The target is a protein from a Gemmatimonadales bacterium, annotated as an SgcJ/EcaC family oxidoreductase.

Target sequence: MAGLRRVSMLGIMVFAMSGACRPKDGPPPDQSAPSGLSPADEARIRSVDSAFMAAANAGDAEAVAAVYADDGALLAPNLPPQKGRDAIKAFWGGFLDVYTVRFEVASDTIEGRGDLAYNQGRYRFSAVPKAKGAPGVADEGKFIEILRKQPDGSWKYVLDMYSSNLALQH

Starting binder, a nanobody: EVQLVESGGGLVQPGGSLRLSCAASGGTFGIAFFGWFRQAPGKEREFVAAIATSNGNTAYADSVKGRFTISADNSKNTAYLQMNSLKPEDTAVYYCAKGFIGRWYDWGQGTLVTVSS

The two are predicted to dock like this:
């Protein structure tokens, strides 16, 4: 299927079109070397962030850790890397056991090739202590996640780095 | 308004031990993470150790692994730093902080540890 690029050198290049022309019997359009992700893979990558938010907002550290690859790493500010799902679960569990949270995550840029992608974006959250009478906390910042496509076609975080926009209080 | 008060600093000989305490007051809820930091004269404040109070997960700076142990007593809202095999380079003001997910705030005023002959 396709209409051909054809213009007098200024013609119109669109392939869903009526048919001045379509590809002759040449090579197919270059679908084997995309400069970015397929729409399906991009949607799957966005859904990893959605799964993270849903799990965190439900207070479910095991489900949060499940969006990371088995060998994934969480690169939180001011702490050593948390490597592997068990360490990542313990990290998020320490926070989610004490606070009811509302995480919001928004992607700014998603790009990738083959089975590797990055997702750079912004986050914010508010958190209310489960214990009565304590003040809530909030944060906002930016992140970059490196994701790898799994054998089953899903995507998982292999690196997850974030940095607060808020100044440290000293 | 949570206040953090460090105690247990002092003068100790190389190879000796000290136990620092960080007591939290002014709040009615558990602290998600306690952290210990230190600052030697003329240097930046650096991370020493952290503990998640709900599940006991810990993290340590490489320079203190195997020598220092962080712990918490949730019933007292208190964290401890057991410092063994102390070296002169451990000399610093030690600060306790409350934090979550890598963001630290609500700092104590510090307790001085001096390791010297």
């Amino acid at each position: 299927m396709a209409g051909l690029r054809r213009v007098s050198m200024l013609g119109i290049m669109v392939f869903a079109m009526s048919g001045a022309c379509r590809p002759k019997d040449g090579p197919p359009p270059d679908q084997s070397a995309p400069s970015g992700l397929s729409p399906a893979d991009e949607a799957r990558i966005r859904s990893v962030d959605s799964a993270f938010m849903a799990a965190a907002n439900a207070g479910d550290a095991e489900a949060v850790a499940a969006v990371y690859a088995d060998d994934g790493a969480l690169l939180a500010p001011n702490l050593p890397p948390q490597k592997g799902r068990d360490a990542i679960k313990a990290f998020w569990g320490g926070f989610l056991d004490v606070y009811t949270v509302r995480f919001e995550v928004a992607s700014d840029t998603i790009e990738g090739r083959g089975d590797l992608a990055y997702n750079q974006g912004r986050y914010r959250f508010s958190a209310v202590p489960k214990a009565k009478g304590a003040p809530g906390v909030a944060d906002e910042g930016k992140f970059i996640e490196i994701l790898r496509k799994q054998p089953d076609g899903s995507w998982k975080y292999v690196l997850d780095m974030y940095s607060s926009n808020l100044a440290l209080q000293h | 308004e949570v206040q953090l008060v460090e105690s247990g600093g002092g003068l100790v000989q190389p190879g000796g031990s000290l136990r620092l305490s960080c007591a939290a007051s002014g709040g009615t809820f558990g602290i998600a993470f306690f952290g210990w930091f230190r600052q030697a004269p003329g240097k930046e404040r650096e991370f020493v150790a952290a503990i998640a109070t709900s599940n006991g997960n810990t993290a340590y700076a490489d320079s203190v692994k195997g020598r220092f142990t962080i712990s918490a007593d949730n019933s007292k809202n208190t964290a401890y730093l057991q410092m063994n095999s102390l070296k002169p380079e451990d000399t610093a003001v030690y600060y306790c902080a409350k934090g979550f997910i890598g963001r630290w705030y609500d700092w104590g005023q510090g307790t001085l540890v001096t390791v010297s002959s």

The site includes the target's helical stretch from A90 to V98, strand residues such as F125, D139 and Y162, loops around N78 and A134, and the end of the chain. Numbering runs sequentially along each chain, not by an antibody scheme. Every structure and effect on binding here comes from computation rather than experiment. Each round mutates the parent sequence, meaning the best design so far.

## Round 1: A32N

Q: Is the nanobody predicted to bind worse after A32N?

A: Yes, far worse. In CDR1, A32 rests against the target's V98 and Y99. The variant cannot be placed reliably, but a larger, polar amide probably suits this hydrophobic spot poorly.

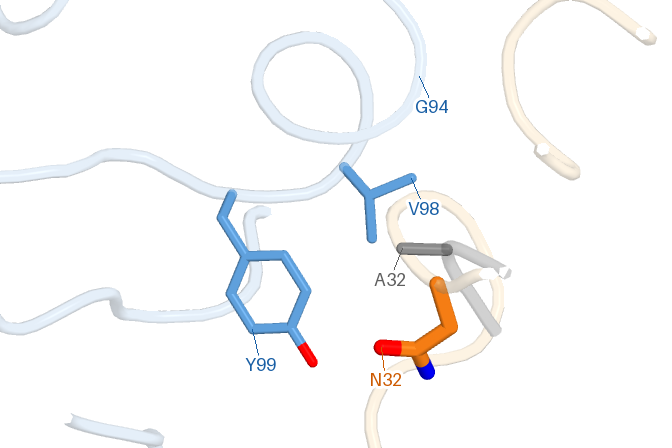
A32N, overlaid on the parent's pose near target G94, V98 and Y99, with the old side chain gray, the new one orange and target residues blue. The close-ups each come from a single predicted structure, whose polar contacts are dashed; the text follows the consensus of the predictions, so the two can differ.

## Round 2: I101L

Q: Verdict on I101L?

A: Detrimental, by prediction. I101 in CDR3 sits among the target's aromatic F91, W92, F95 and F125, and its backbone hydrogen-bonds to target Y162. Leucine is similarly greasy but branches differently, which may alter the fit; its pose is uncertain.

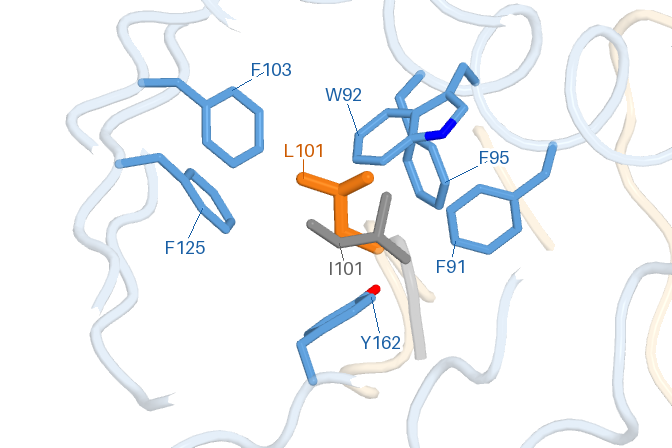
I101L among target F91, W92, F95, F125 and Y162.

## Round 3: S54H+F100W

Q: Is S54H+F100W a help, a hindrance or neither?

A: A large predicted hindrance. S54 in CDR2 hydrogen-bonds to target D97, while F100 in CDR3 lies against target F95 and V137. Both replacements are bulkier, but no dependable pose emerges, and neither can be blamed alone.

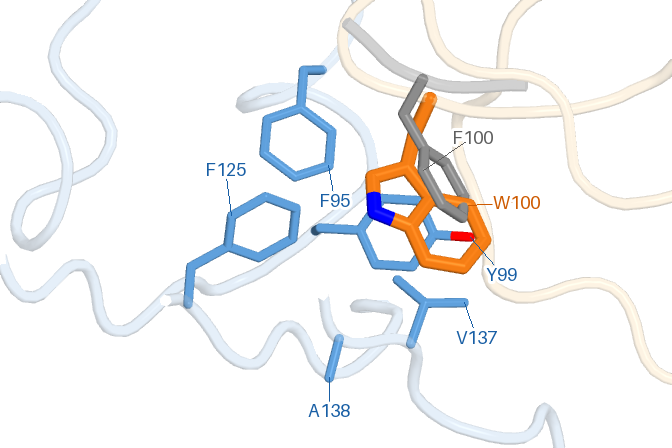
F100W, overlaid on the parent's pose near target F95, F125 and V137.

## Round 4: I31L

Q: Does the I31L variant gain or lose affinity?

A: It is expected to lose affinity. I31 in CDR1 has no consistent contact with the target, and the variant's placement is unclear, so contacts do not explain the loss.

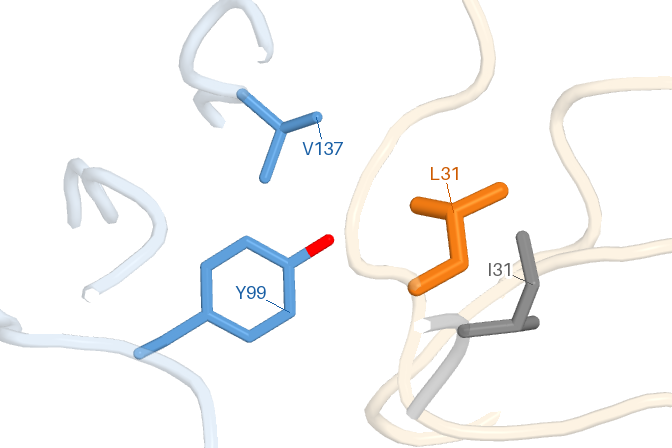
I31L near target Y99 and V137.

## Round 5: F29W+S54T

Q: Does F29W+S54T make a worse binder than the parent sequence?

A: Yes, much worse in the model. F29 in CDR1 leans on the target's A134 and P135, and S54 bonds to target D97. Tryptophan adds bulk, while threonine keeps the hydroxyl but adds a methyl. Either could disturb the fit, and the modelled complex is too uncertain to say which.

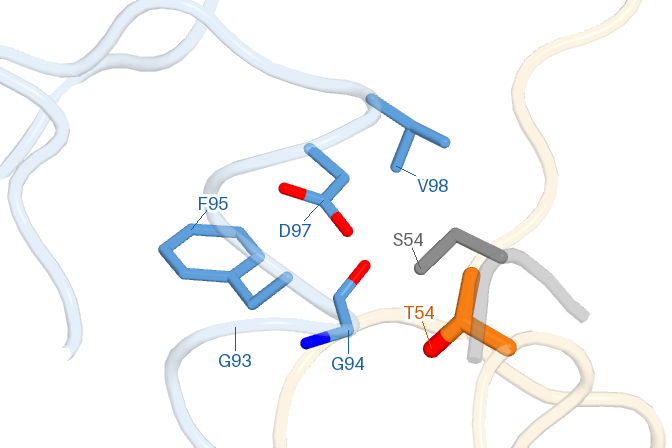
S54T beside target G94, D97 and V98.

## Round 6: N55L+Y105N

Q: What is the verdict on N55L+Y105N?

A: Strongly detrimental, as computed. N55 in CDR2 hydrogen-bonds to the backbone of target A90, which a leucine side chain cannot do. Y105N removes the CDR3 ring that meets target V137. No reliable pose results, and the two effects cannot be separated.

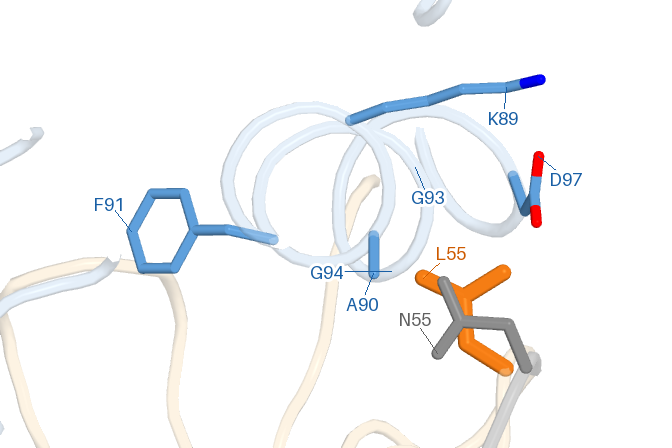
N55L, overlaid on the parent's pose near target A90, G93 and G94.

## Round 7: F33W+I101L

Q: Does F33W+I101L help binding, hinder it or neither?

A: It is predicted to help. In CDR1, F33 lies on the target's G94 and F95, whereas W33 meets target F91. L101 keeps isoleucine's aromatic neighbours and the backbone bond to target Y162, while the binder's A32 loses touch with target Y99.

Since I101L alone ranks worse, the tryptophan appears to make the difference, perhaps by reaching further into the aromatic cluster. F33W is not tested alone, so the gain may need both. The pair enters the parent sequence.

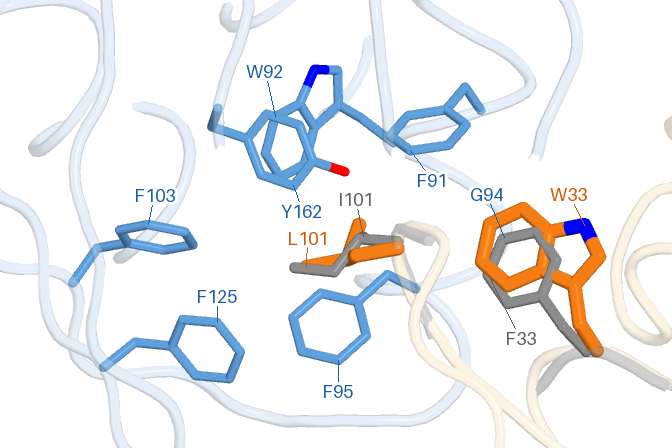
F33W+I101L with target F91, W92, G94, F95, F125 and Y162.

## Round 8: G102I

Q: Is affinity gained or lost with G102I?

A: Much is lost, the model suggests. G102 in CDR3 hydrogen-bonds through its backbone to target N78. Isoleucine gives no trustworthy pose, perhaps because this close approach leaves no room for a side chain.

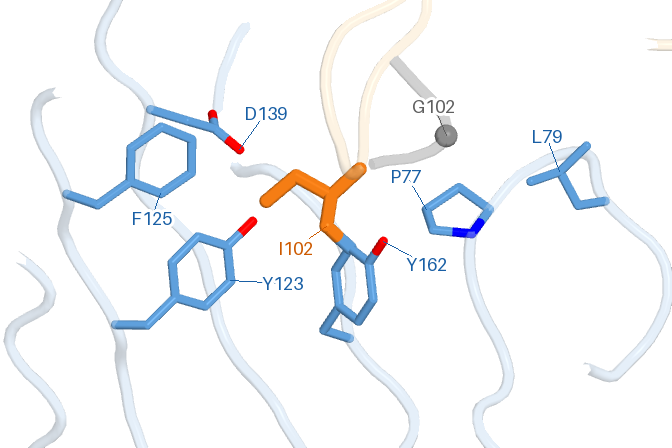
G102I near target P77, L79 and Y162.

## Round 9: A52D+W104F

Q: Is the binder worse after A52D+W104F?

A: Yes, it is predicted to bind far worse. A52 in CDR2 only grazes target G94, and W104 in CDR3 covers target N78 and L79. A charge against the helix or a smaller ring on the loop could each be costly, but the variant's position remains unresolved.

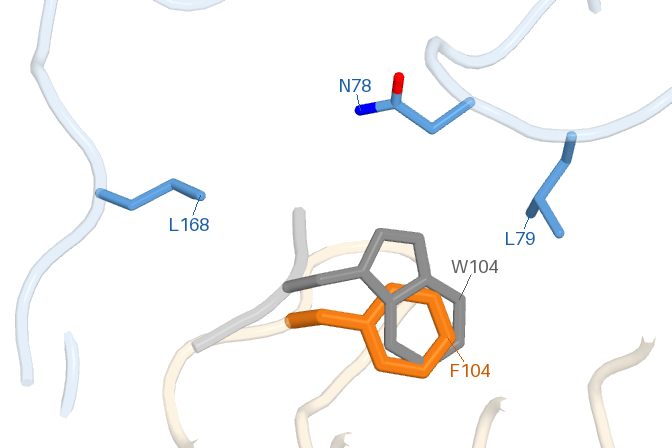
W104F, overlaid on the parent's pose near target N78 and L79.

## Round 10: S54H+F100W

Q: Verdict on S54H+F100W in the present parent sequence?

A: Again strongly detrimental by prediction, with no convincing pose. S54 still bonds to target D97, and F100 now touches target F125 as well as F95 and V137. The changes at binder positions 33 and 101 evidently do not rescue this pair.

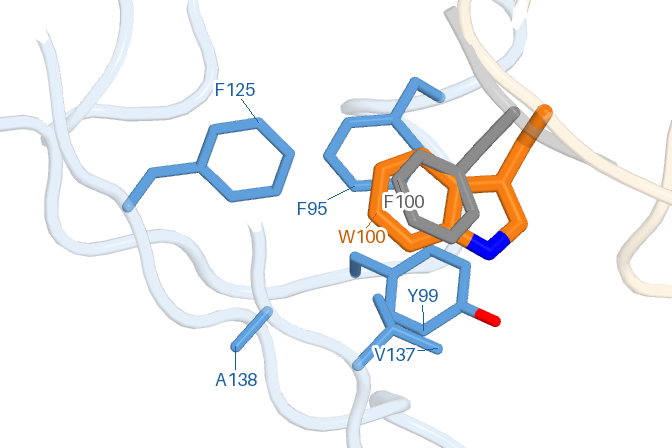
F100W near target F95, F125 and V137.

## Round 11: R103G

Q: Would you call R103G a help, a hindrance or neither?

A: A major hindrance in the calculation. R103 in CDR3 forms a salt bridge with target D139 and lies along target L166. The variant is not placed with confidence, but glycine can supply neither the charge nor the packing, which likely explains the drop.

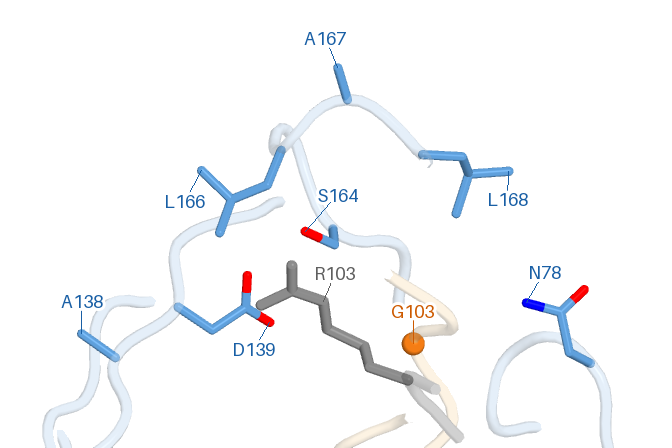
R103G near target D139, S164 and L166.

## Round 12: T28Y+R103K

Q: Does the T28Y+R103K variant gain or lose affinity?

A: Its predicted affinity falls sharply, and its pose is uncertain. T28 in CDR1 only brushes target K132. Lysine keeps R103's charge but lacks the reach and forked tip that may suit target D139. The bulky tyrosine could equally be responsible.

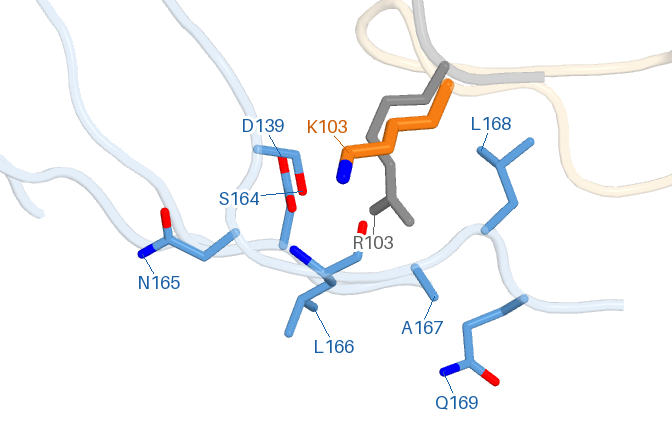
R103K, overlaid on the parent's pose near target D139 and L166.

## Round 13: S54M

Q: Does S54M leave a worse binder than the parent sequence?

A: Yes, far worse by prediction. Methionine still touches target D97 and also reaches target V98, but serine's hydrogen bond to D97 is gone. The added nonpolar contact apparently cannot replace a small polar partner for that carboxylate.

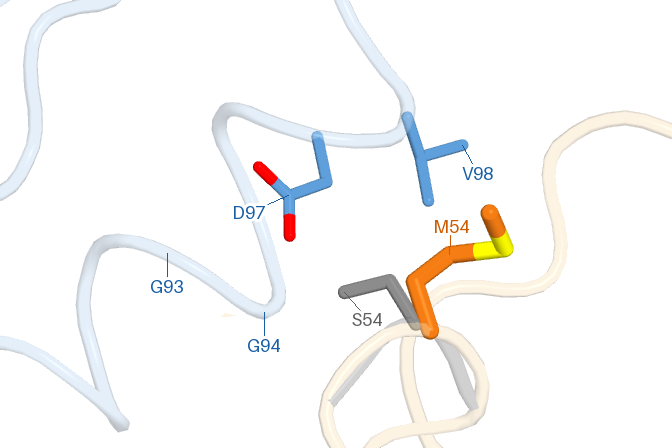
S54M beside target D97 and V98.

## Round 14: G102N

Q: What is the verdict on G102N?

A: Highly detrimental in the model. Asparagine offers hydrogen-bonding groups where glycine's backbone meets target N78, yet no firm pose is found. Polar and greasy replacements both fare badly, suggesting a limit of space or backbone shape.

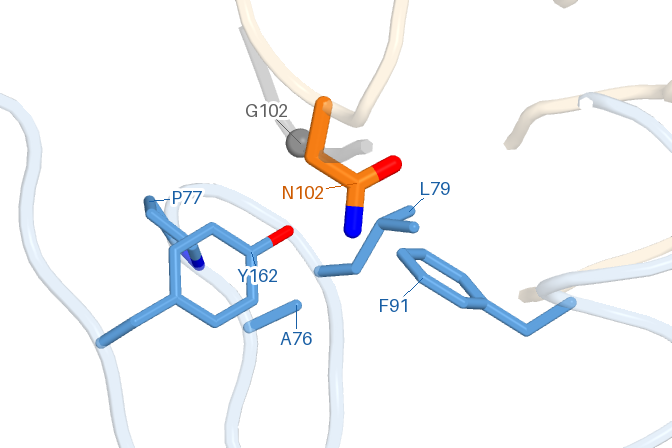
G102N near target P77, L79 and Y162.

## Round 15: G102P

Q: Is G102P a help, a hindrance or neither?

A: A severe predicted hindrance, without a reliable pose. Proline adds bulk, stiffens the backbone and removes its NH. The approach to target N78 may depend on glycine's smallness and flexibility.

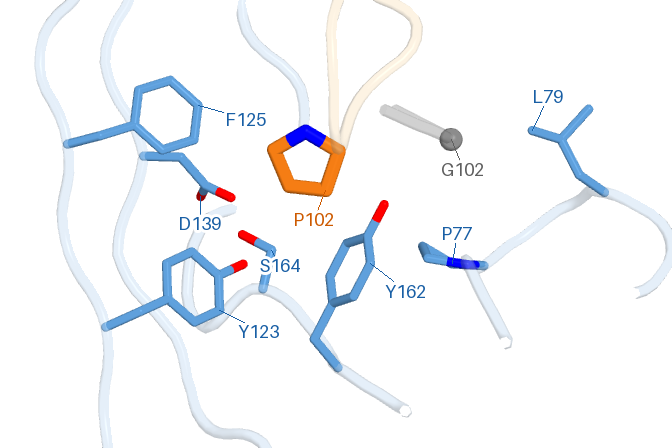
G102P, overlaid on the parent's pose near target P77, L79 and Y162.

## Round 16: F29S

Q: Does F29S gain or lose affinity?

A: Neither; computed affinity is about the same. F29 now only skims the target's A131 and A134, and serine settles against A134. The binder's R103 and W107 pick up target S164 and H170, respectively. The ring seems dispensable here, but the mutation is not kept.

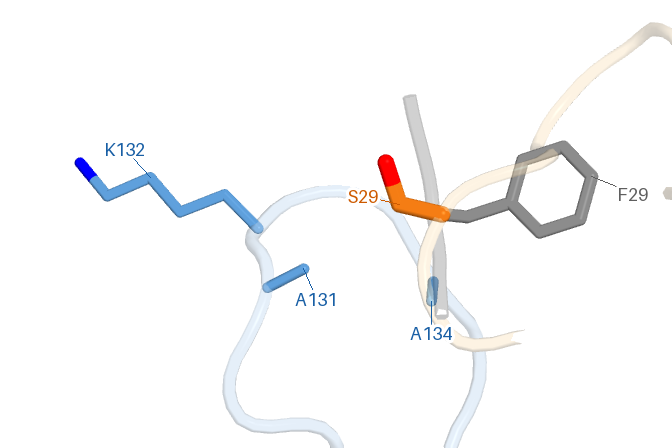
F29S near target A131, K132 and A134.

## Round 17: G30V

Q: Is the nanobody a worse binder after G30V?

A: No, it is predicted to bind far better. G30 in CDR1 hardly reaches the target's V98, Y99 and A134. Valine nestles against all of them and target P129, plausibly filling a hydrophobic gap between helix and loop. The binder's T28 gains target A134, while A32 loses target V98.

The binder's R103 and W107 also pick up target S164 and H170, but they do so with the neutral F29S too, so valine's own packing is the likelier cause. G30V is kept.

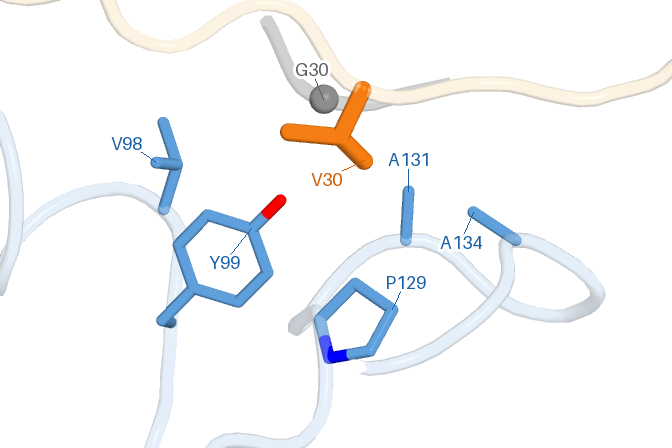
G30V among target V98, Y99, P129 and A134.

## What the target wants

The best design carries G30V+F33W+I101L. It ranks far above the start, with a confidently predicted interface.

Final sequence: EVQLVESGGGLVQPGGSLRLSCAASGGTFVIAWFGWFRQAPGKEREFVAAIATSNGNTAYADSVKGRFTISADNSKNTAYLQMNSLKPEDTAVYYCAKGFLGRWYDWGQGTLVTVSS

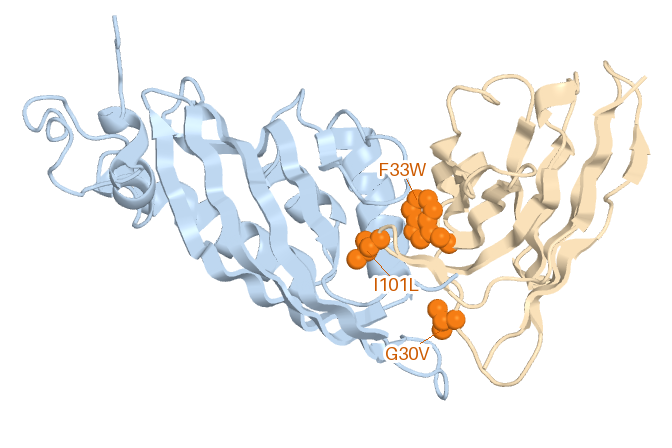
The final complex, target pale blue and binder pale orange, with side chains that differ from the start as orange spheres.

The predictions favor hydrophobic side chains on the target's aromatic cluster of F91, W92, F95 and F125, supplied by the binder's W33, F100 and L101. Leucine at 101 is supported only together with W33. They also favor a compact, branched valine at binder position 30, between target V98, Y99, P129 and A134.

Around this core, the predictions favor glycine at binder position 102 for the backbone bond to target N78, arginine at 103 for target D139, and serine at 54 for target D97. The binder's N55 bonds to the target's helix backbone and W104 covers the loop at N78 and L79, though both are changed only in pairs. Framework residues F47 and W107 add contact with the target's L79–P80 and Q169–H170, respectively.

The models argue against replacing the binder's G102, stripping the side chain from R103, or trading the S54 hydroxyl for nonpolar bulk. They also disfavor asparagine at 32 and leucine at 31. Binder position 29 tolerates serine, and appears to need no large ring.